Scientist: An arginine flanked by aspartates stands out at this site on a putative bacterial nucleotidyltransferase.

The target sequence is: MRQKGLEIKEQYLKVNKDTGLTDAEVNAINTVFKRHPKIGSAVLFGSRAKGNYKNGSDIDIALKGKGLLLMDILDISIDLEDLMFPYKFDIVAYDRIDEKDLIEHIDRVGIRFYKRTA

The starting nanobody is: EVQLLESGGGLVQPGGSLRLSCAASGRTLSNYFMAWFRQAPGKERELVSEITSKGKTEYADSVKGRFTISRDNSKNTLYLQMNSLKPEDTAVYYCNAARRTLEKRENYWGQGTLVTVSS

Predicted complex (target, then binder):
């Protein structure tokens, strides 16, 4: 489990050079996710996952976890916005996505951003 | 362009019932997640209930068992049946429609309808 946690962080850091997020930003985001135990993993998608982001592009994240309700997504979003980043978070629960093209994008192009280790 | 218009609010005594409607125009919203939020004076807006594009429902604990969310896609309309109303249900109620696709994020709000529960 510690090996997977390091692998996720290292994989994110490698892709972070292609995603436009600094190590400090990644660490802050993961600290928020640690506070929300229903989050099992988080997958970055959208322009930052594809590598065609612009300055100010949103951070698009699909959350995977058991029992994630809309209330949970709203609470998590508030905590992320409290980080005061100069761009917006777009948070969706993976199991609540019903558009095939978005699911396929996340599955093929998405980059695992966070994985709960304990 | 999507527009949402709430109706059905009003003054009602504790224990009473109201049915809110949210008529959508500009686009069919069958693929949208739709929700009711409310905001009481001096408080933050809070989620009341959500209905997914597949018809699955979720309720805030404070309204579970008293409120029922539903939708009629043929009329492009969202409903909230509110029973056993309490003074703490007093708020402006807002309709919300949201959809996230690969190409875009959509999030629409109505202007709200006032519900007052008072003797």
């Amino acid at each position: 489990m510690r090996q997977k946690g390091l692998e996720i962080k290292e994989q994110y850091l490698k892709v972070n050079k292609d995603t436009g997020l600094t190590d400090a930003e990644v660490n802050a985001i993961n600290t928020v996710f640690k506070r929300h135990p229903k989050i099992g993993s988080a997958v970055l998608f959208g322009s930052r996952a594809k590598g065609n982001y612009k300055n100010g592009s949103d951070i698009d994240i699909a959350l995977k976890g058991k029992g994630l309700l809309l209330m949970d997504i709203l609470d998590i979003s508030i905590d992320l916005e409290d980080l005061m980043f100069p761009y917006k978070f777009d948070i969706v629960a993976y199991d609540r996505i019903d558009e095939k093209d978005l699911i396929e994008h996340i599955d093929r192009v998405g980059i695992r951003f966070y994985k709960r280790t304990a | 362009e999507v527009q949402l218009l709430e109706s059905g609010g009003g003054l009602v005594q504790p224990g009473g019932s109201l049915r809110l409607s949210c008529a959508a125009s500009g686009r069919t919203l069958s693929n949208y997640f739709m929700a009711w939020f409310r905001q009481a004076p001096g408080k933050e807006r809070e989620l009341v209930s959500e209905i997914t594009s597949k018809g699955k429902t979720e309720y805030a604990d404070s309204v579970k068992g008293r409120f029922t969310i539903s939708r009629d896609n043929s009329k492009n309309t969202l409903y909230l049946q509110m029973n056993s109303l309490k003074p703490e249900d007093t708020a402006v109620y807002y309709c919300n429609a949201a959809r996230r696709t690969l190409e875009k994020r959509e999030n629409y709000w109505g202007q709200g309808t006032l519900v007052t529960v008072s003797s």

How do they meet?

Colleague: The structures and outcomes here are all computed predictions, not measurements. Numbering runs sequentially along each chain, without an antibody scheme. That arginine, target Arg96, lies against binder Phe33 and forms salt bridges with binder Glu50 and Glu58. Nearby, the target's hydrophobic Leu70, Met71 and Leu74 meet the nanobody framework. The binder's third variable loop, CDR3, reaches target Asp60, Asp90 and the stretch from Glu99 to His105.

Scientist: What does F33L+E58D do, in CDR1 and CDR2?

Colleague: It gives a large predicted loss against the start. Both original residues touch target Arg96, and binder Glu58 also meets target Leu69. Removing an aromatic face and shortening an acid may weaken that hold, but the candidate cannot be placed reliably, so its contacts are unknown.

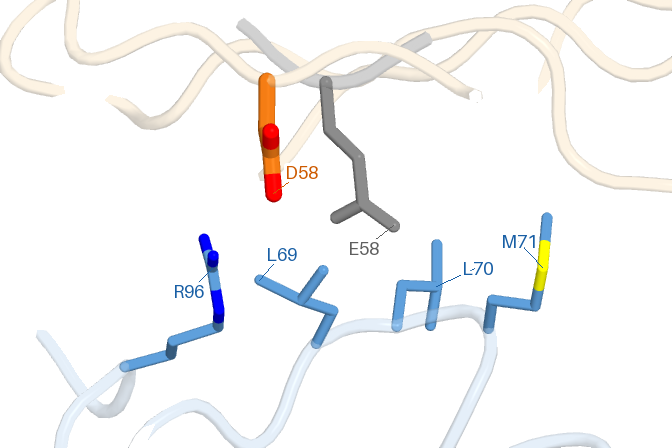
E58D is shown near target Leu69, Leu70, Met71 and Arg96, with the old side chain gray, the new one orange and target residues blue. In every panel, a dashed line is a polar contact in that particular model; only those that persist from model to model count as bonds in the text.

Scientist: And E50Q+T52M+E58M+R100K?

Colleague: Another large predicted loss, with no dependable binding arrangement. The edits neutralize both binder acids paired with target Arg96, enlarge a threonine that grazes it, and replace the arginine bridging target Asp60 and Asp90. Lost charge pairing is a plausible cause, though no edit is isolated.

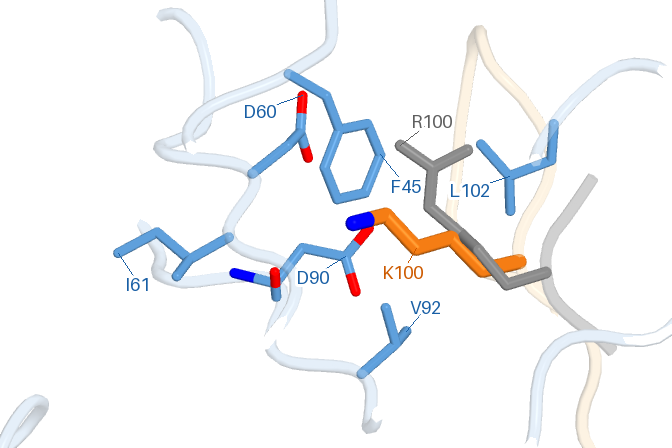
R100K, overlaid on the earlier design's pose, is shown with target Phe45, Asp60, Asp90 and Val92.

Scientist: How does E58D+T101V fare?

Colleague: The predicted loss is large, so the start remains the running best. Binder Thr101, in CDR3, rests against target Glu99, and valine removes its hydroxyl. Aspartate at binder position 58 keeps the charge but has less reach toward target Arg96. Either could matter, and the candidate's placement is too uncertain to tell.

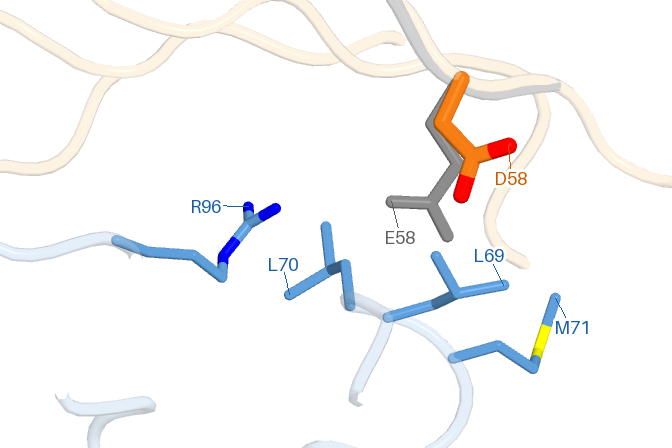
E58D, overlaid on the earlier design's pose, is shown with target Leu69, Leu70, Met71 and Arg96.

Scientist: What about T28D, in CDR1?

Colleague: That brings a predicted gain and becomes the running best. Neither threonine nor aspartate holds a contact with the target here. Elsewhere, binder Glu58 now touches target Met71, and binder Arg99 pairs with target Asp98. The effect seems indirect, and the contacts don't show how it arises.

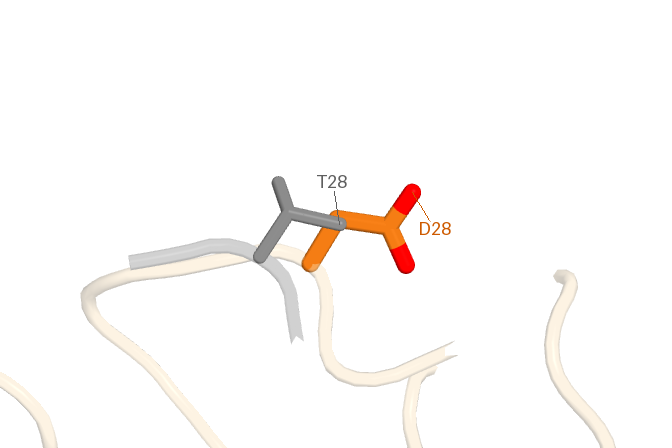
T28D is shown with no target residue close enough to draw.

Scientist: What happens with R99H+R100Y+L102I+R105Q, all in CDR3?

Colleague: A large loss is predicted. In the running best, binder Arg99 pairs with target Asp98, binder Arg100 with target Asp60 and Asp90, and binder Arg105 with target Asp58 and Asp90. Stripping those positive charges probably suits this acidic surface poorly, though the leucine beside target His105 changes too. No trustworthy complex emerges.

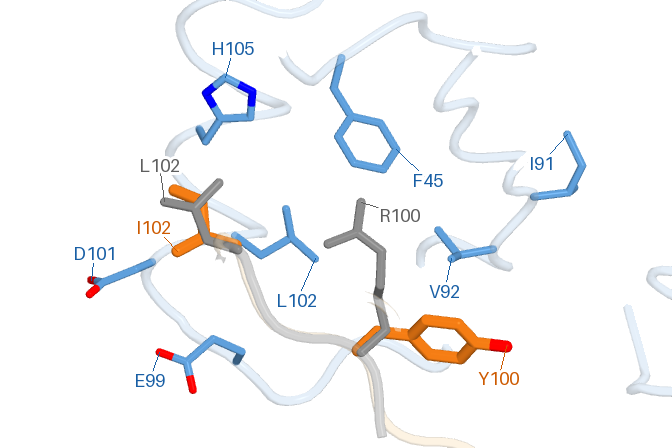
R100Y and L102I are shown with target Phe45, Val92, Glu99, Asp101, Leu102 and His105.

Scientist: And L102M?

Colleague: It comes out as a predicted loss. Like leucine, methionine makes a backbone hydrogen bond to target Glu99 and lies against target Asp101, Leu102 and His105, so local contacts don't explain it. Farther away, binder Glu58 loses its hold on target Leu70 and Met71, suggesting that the longer side chain shifts the fit.

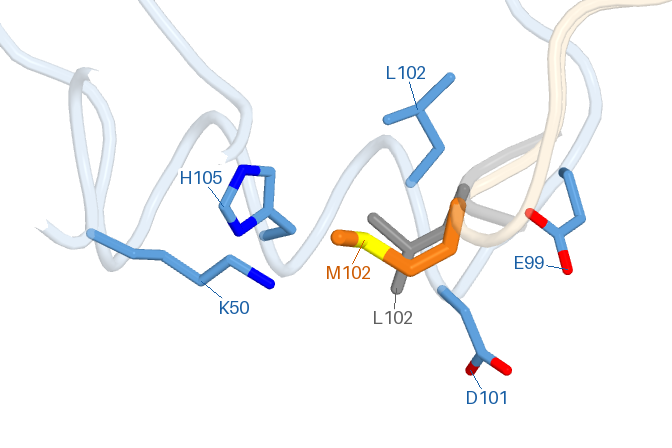
L102M is shown with target Lys50, Glu99, Asp101, Leu102 and His105.

Scientist: What comes of K54R+A98H, in CDR2 and CDR3?

Colleague: A large predicted gain, and both join T28D in the running best. Neither old residue has a stable target contact. Now binder Arg54 lies against target Asp98 and forms a salt bridge, while binder His98 brushes target Leu70 and Arg96. Among other shifts, binder Arg99 switches from target Asp98 to Glu99, and binder Leu102 loses its backbone hydrogen bond. Arginine's flat, charged tip suits a carboxylate, which may help, but the gain belongs to the pair.

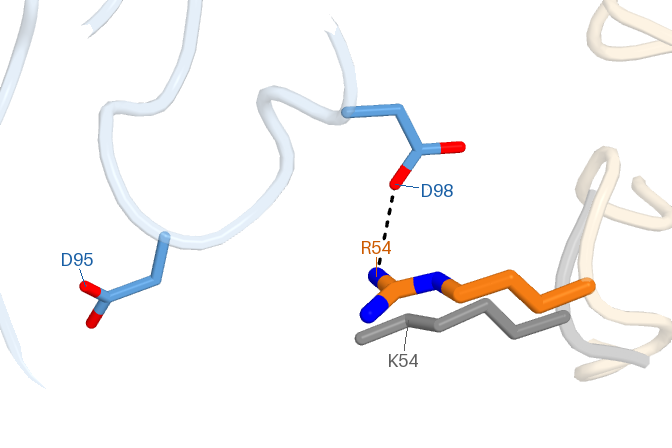
K54R is shown with target Asp95 and Asp98.

Scientist: How about R54K+K56E+H98Q+N107V?

Colleague: This candidate shows a predicted loss. Lysine at binder position 54 keeps the charge but drops the salt bridge to target Asp98, which also loses touch with binder Phe33 and Ser53. Binder Gln98 only grazes target Leu70, and binder positions 56 and 107 stay unengaged. New contacts elsewhere with target Leu70 apparently don't compensate.

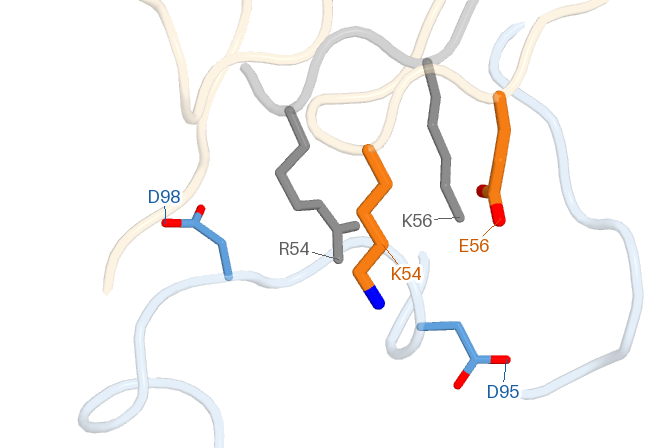
R54K and K56E are shown with target Asp95 and Asp98.

Scientist: And N31L+S53T+K56S+K104G, across the three loops?

Colleague: The result is a predicted gain, and all four are carried forward. Binder Thr53 keeps serine's hydrogen bond to target Asp98 and adds packing, plausibly through its extra methyl group. The other edited positions make no lasting target contact before or after. Binder Arg54 gains a hydrogen bond to the backbone of target Asp95, and binder Leu102 recovers its bond to target Glu99, although binder Phe33 lets go of target Asp98 and binder Arg99 of target Glu99. No single edit can take the credit.

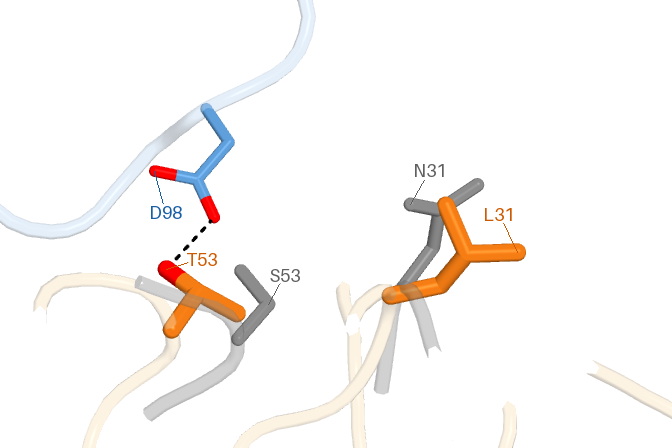
S53T and N31L are shown with target Asp98.

Scientist: What does T52E+E58Q+R100K+R105L give?

Colleague: A large predicted loss. Binder Glu52 gains a salt bridge to target Arg96, and binder Lys100 keeps those to target Asp60 and Asp90. However, binder Gln58 lacks glutamate's hydrogen bonds to the backbone of target Leu70 and Met71. Binder Leu105 gives up arginine's salt bridge to target Asp90 and its bond to the backbone of target Ile91. Those missing polar contacts may outweigh the new one.

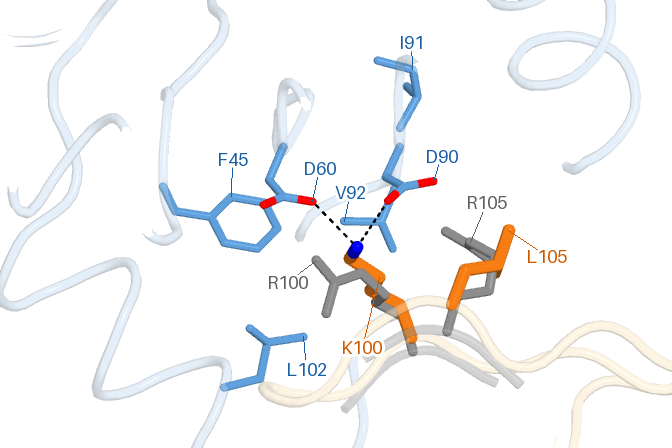
R100K and R105L are shown with target Phe45, Asp60, Asp90, Ile91 and Val92.

Scientist: What about E58D+R100Y?

Colleague: Here too the predicted loss is large. Binder Asp58 just skims target Leu69 and seems too short for glutamate's backbone bonds. Binder Tyr100 still meets target Val92, but its neutral ring cannot replace the salt bridges to target Asp60 and Asp90. Binder Arg54 also loses its bonds to the target backbone, and binder Glu103 comes near target Glu99, where like charges may repel.

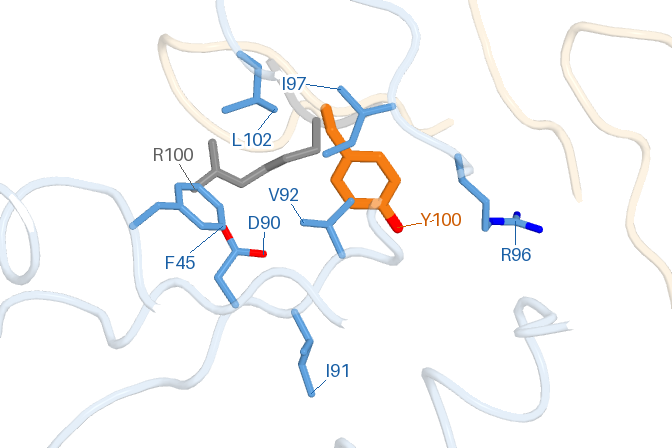
R100Y is shown with target Phe45, Asp90, Val92 and Leu102.

Scientist: How does F33Y do?

Colleague: The prediction is essentially unchanged, and the running best keeps phenylalanine. Tyrosine preserves the packing against target Arg96 and adds a hydrogen bond to its backbone. That bond may only repay the cost of taking a hydroxyl out of water.

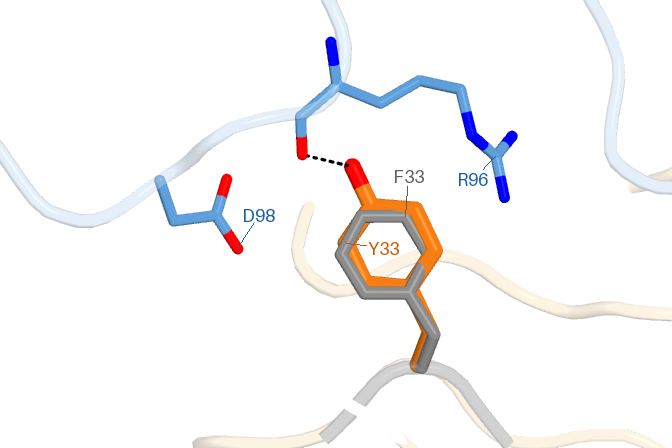
F33Y is shown with target Arg96 and Asp98.

Scientist: And R54S+H98Y?

Colleague: It leads to a large predicted loss. Binder Arg54 pairs with target Asp98 and bonds to the backbone of target Asp95 and Ile97, whereas the short serine holds none of them. Binder His98 rests on target Leu70, while tyrosine only brushes target Asp90 and Val92. Binder Arg105 also loses its bond to target Ile91. Either edit could be responsible.

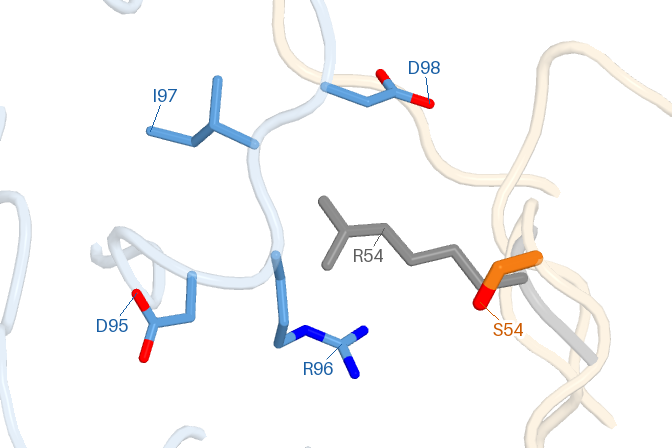
R54S is shown with target Asp95, Arg96, Ile97 and Asp98.

Scientist: How does F33W do?

Colleague: The prediction is a large loss. Tryptophan still lies against target Arg96 and adds a hydrogen bond to target Asp98. Yet binder Arg54 loses its bonds to the backbone of target Asp95 and Ile97, and binder Glu58 its bond to target Leu70. The bulkier ring probably displaces the neighboring CDR2 loop.

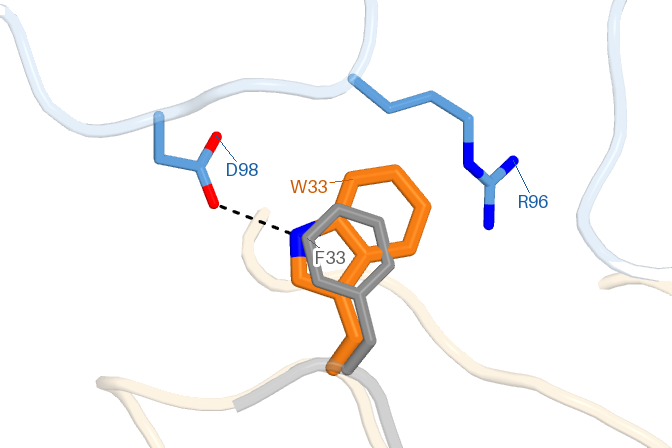
F33W is shown with target Arg96 and Asp98.

Scientist: What about R100K alone?

Colleague: It is predicted to come out about level, so arginine stays. Lysine keeps the salt bridges to target Asp60 and Asp90 and the packing against target Phe45 and Val92, though not target Leu102. A long, positive side chain appears sufficient, which suggests that the earlier candidates containing R100K suffer mainly from their other edits.

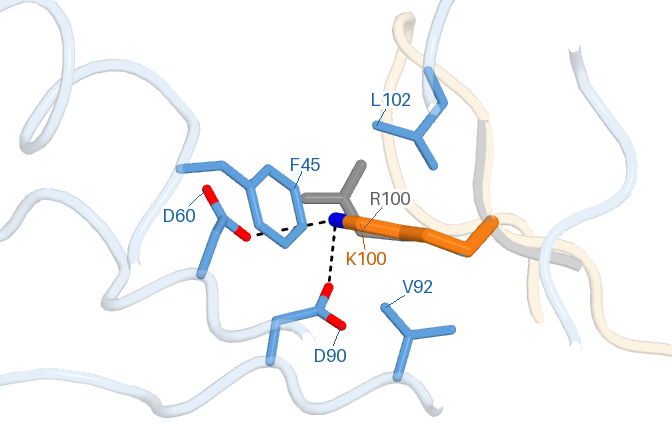
R100K is shown with target Phe45, Asp60, Asp90, Val92 and Leu102.

Scientist: And R54V+E58T+L102G+R105P?

Colleague: That produces a large predicted loss, with no reliable placement on the target. The edits remove binder side chains that reach target Asp98, the Leu70 and Met71 backbone, His105 and Asp90, respectively. Glycine and proline may also reshape CDR3, but these effects cannot be separated.

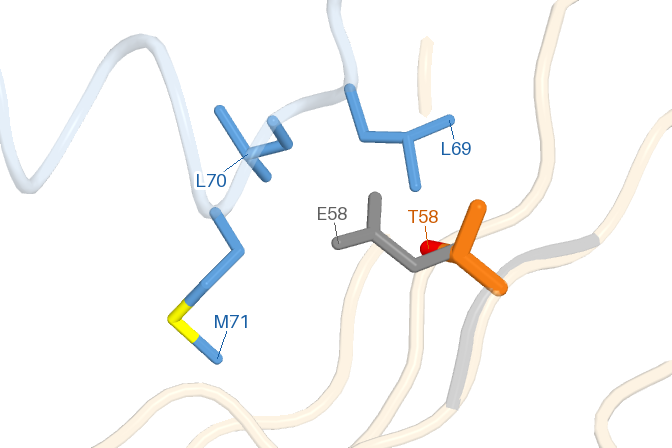
E58T, overlaid on the earlier design's pose, is shown with target Leu69, Leu70 and Met71.

Scientist: Which design is best overall?

Colleague: The one carrying T28D+N31L+S53T+K54R+K56S+A98H+K104G, a large predicted gain over the start with a confidently modelled interface.

Its sequence is: EVQLLESGGGLVQPGGSLRLSCAASGRDLSLYFMAWFRQAPGKERELVSEITTRGSTEYADSVKGRFTISRDNSKNTLYLQMNSLKPEDTAVYYCNAHRRTLEGRENYWGQGTLVTVSS

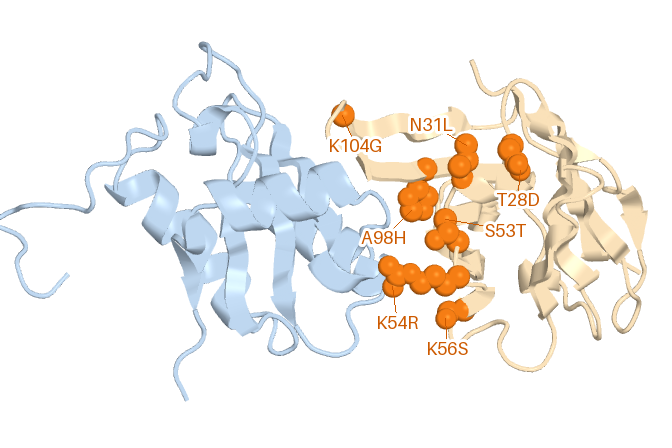
The whole final complex is shown with the target pale blue, the binder pale orange and side chains that differ from the start as orange spheres.

Scientist: So what does this target want from a binder?

Colleague: The predictions favor long, positive side chains facing its acids: arginine at binder position 54 for target Asp98, arginine or lysine at 100 for target Asp60 and Asp90, and arginine at 105 for target Asp90. Target Arg96 is met by binder Glu50 and by phenylalanine or tyrosine at 33. Binder Glu58 reaches the backbone of target Leu70 and Met71, and binder Thr53 offers target Asp98 a hydroxyl. Several of these preferences rest on grouped edits.

For packing, the predictions favor leucine over methionine at binder position 102, beside target His105. Binder His98 and the unedited framework residues Phe37 and Leu47 cover the target's hydrophobic helix. The changes to avoid appear to be shortening or neutralizing binder Glu58, stripping positive charge from the contacting arginines, and putting tryptophan at binder position 33, where a new hydrogen bond comes at the expense of existing bonds to the target's backbone.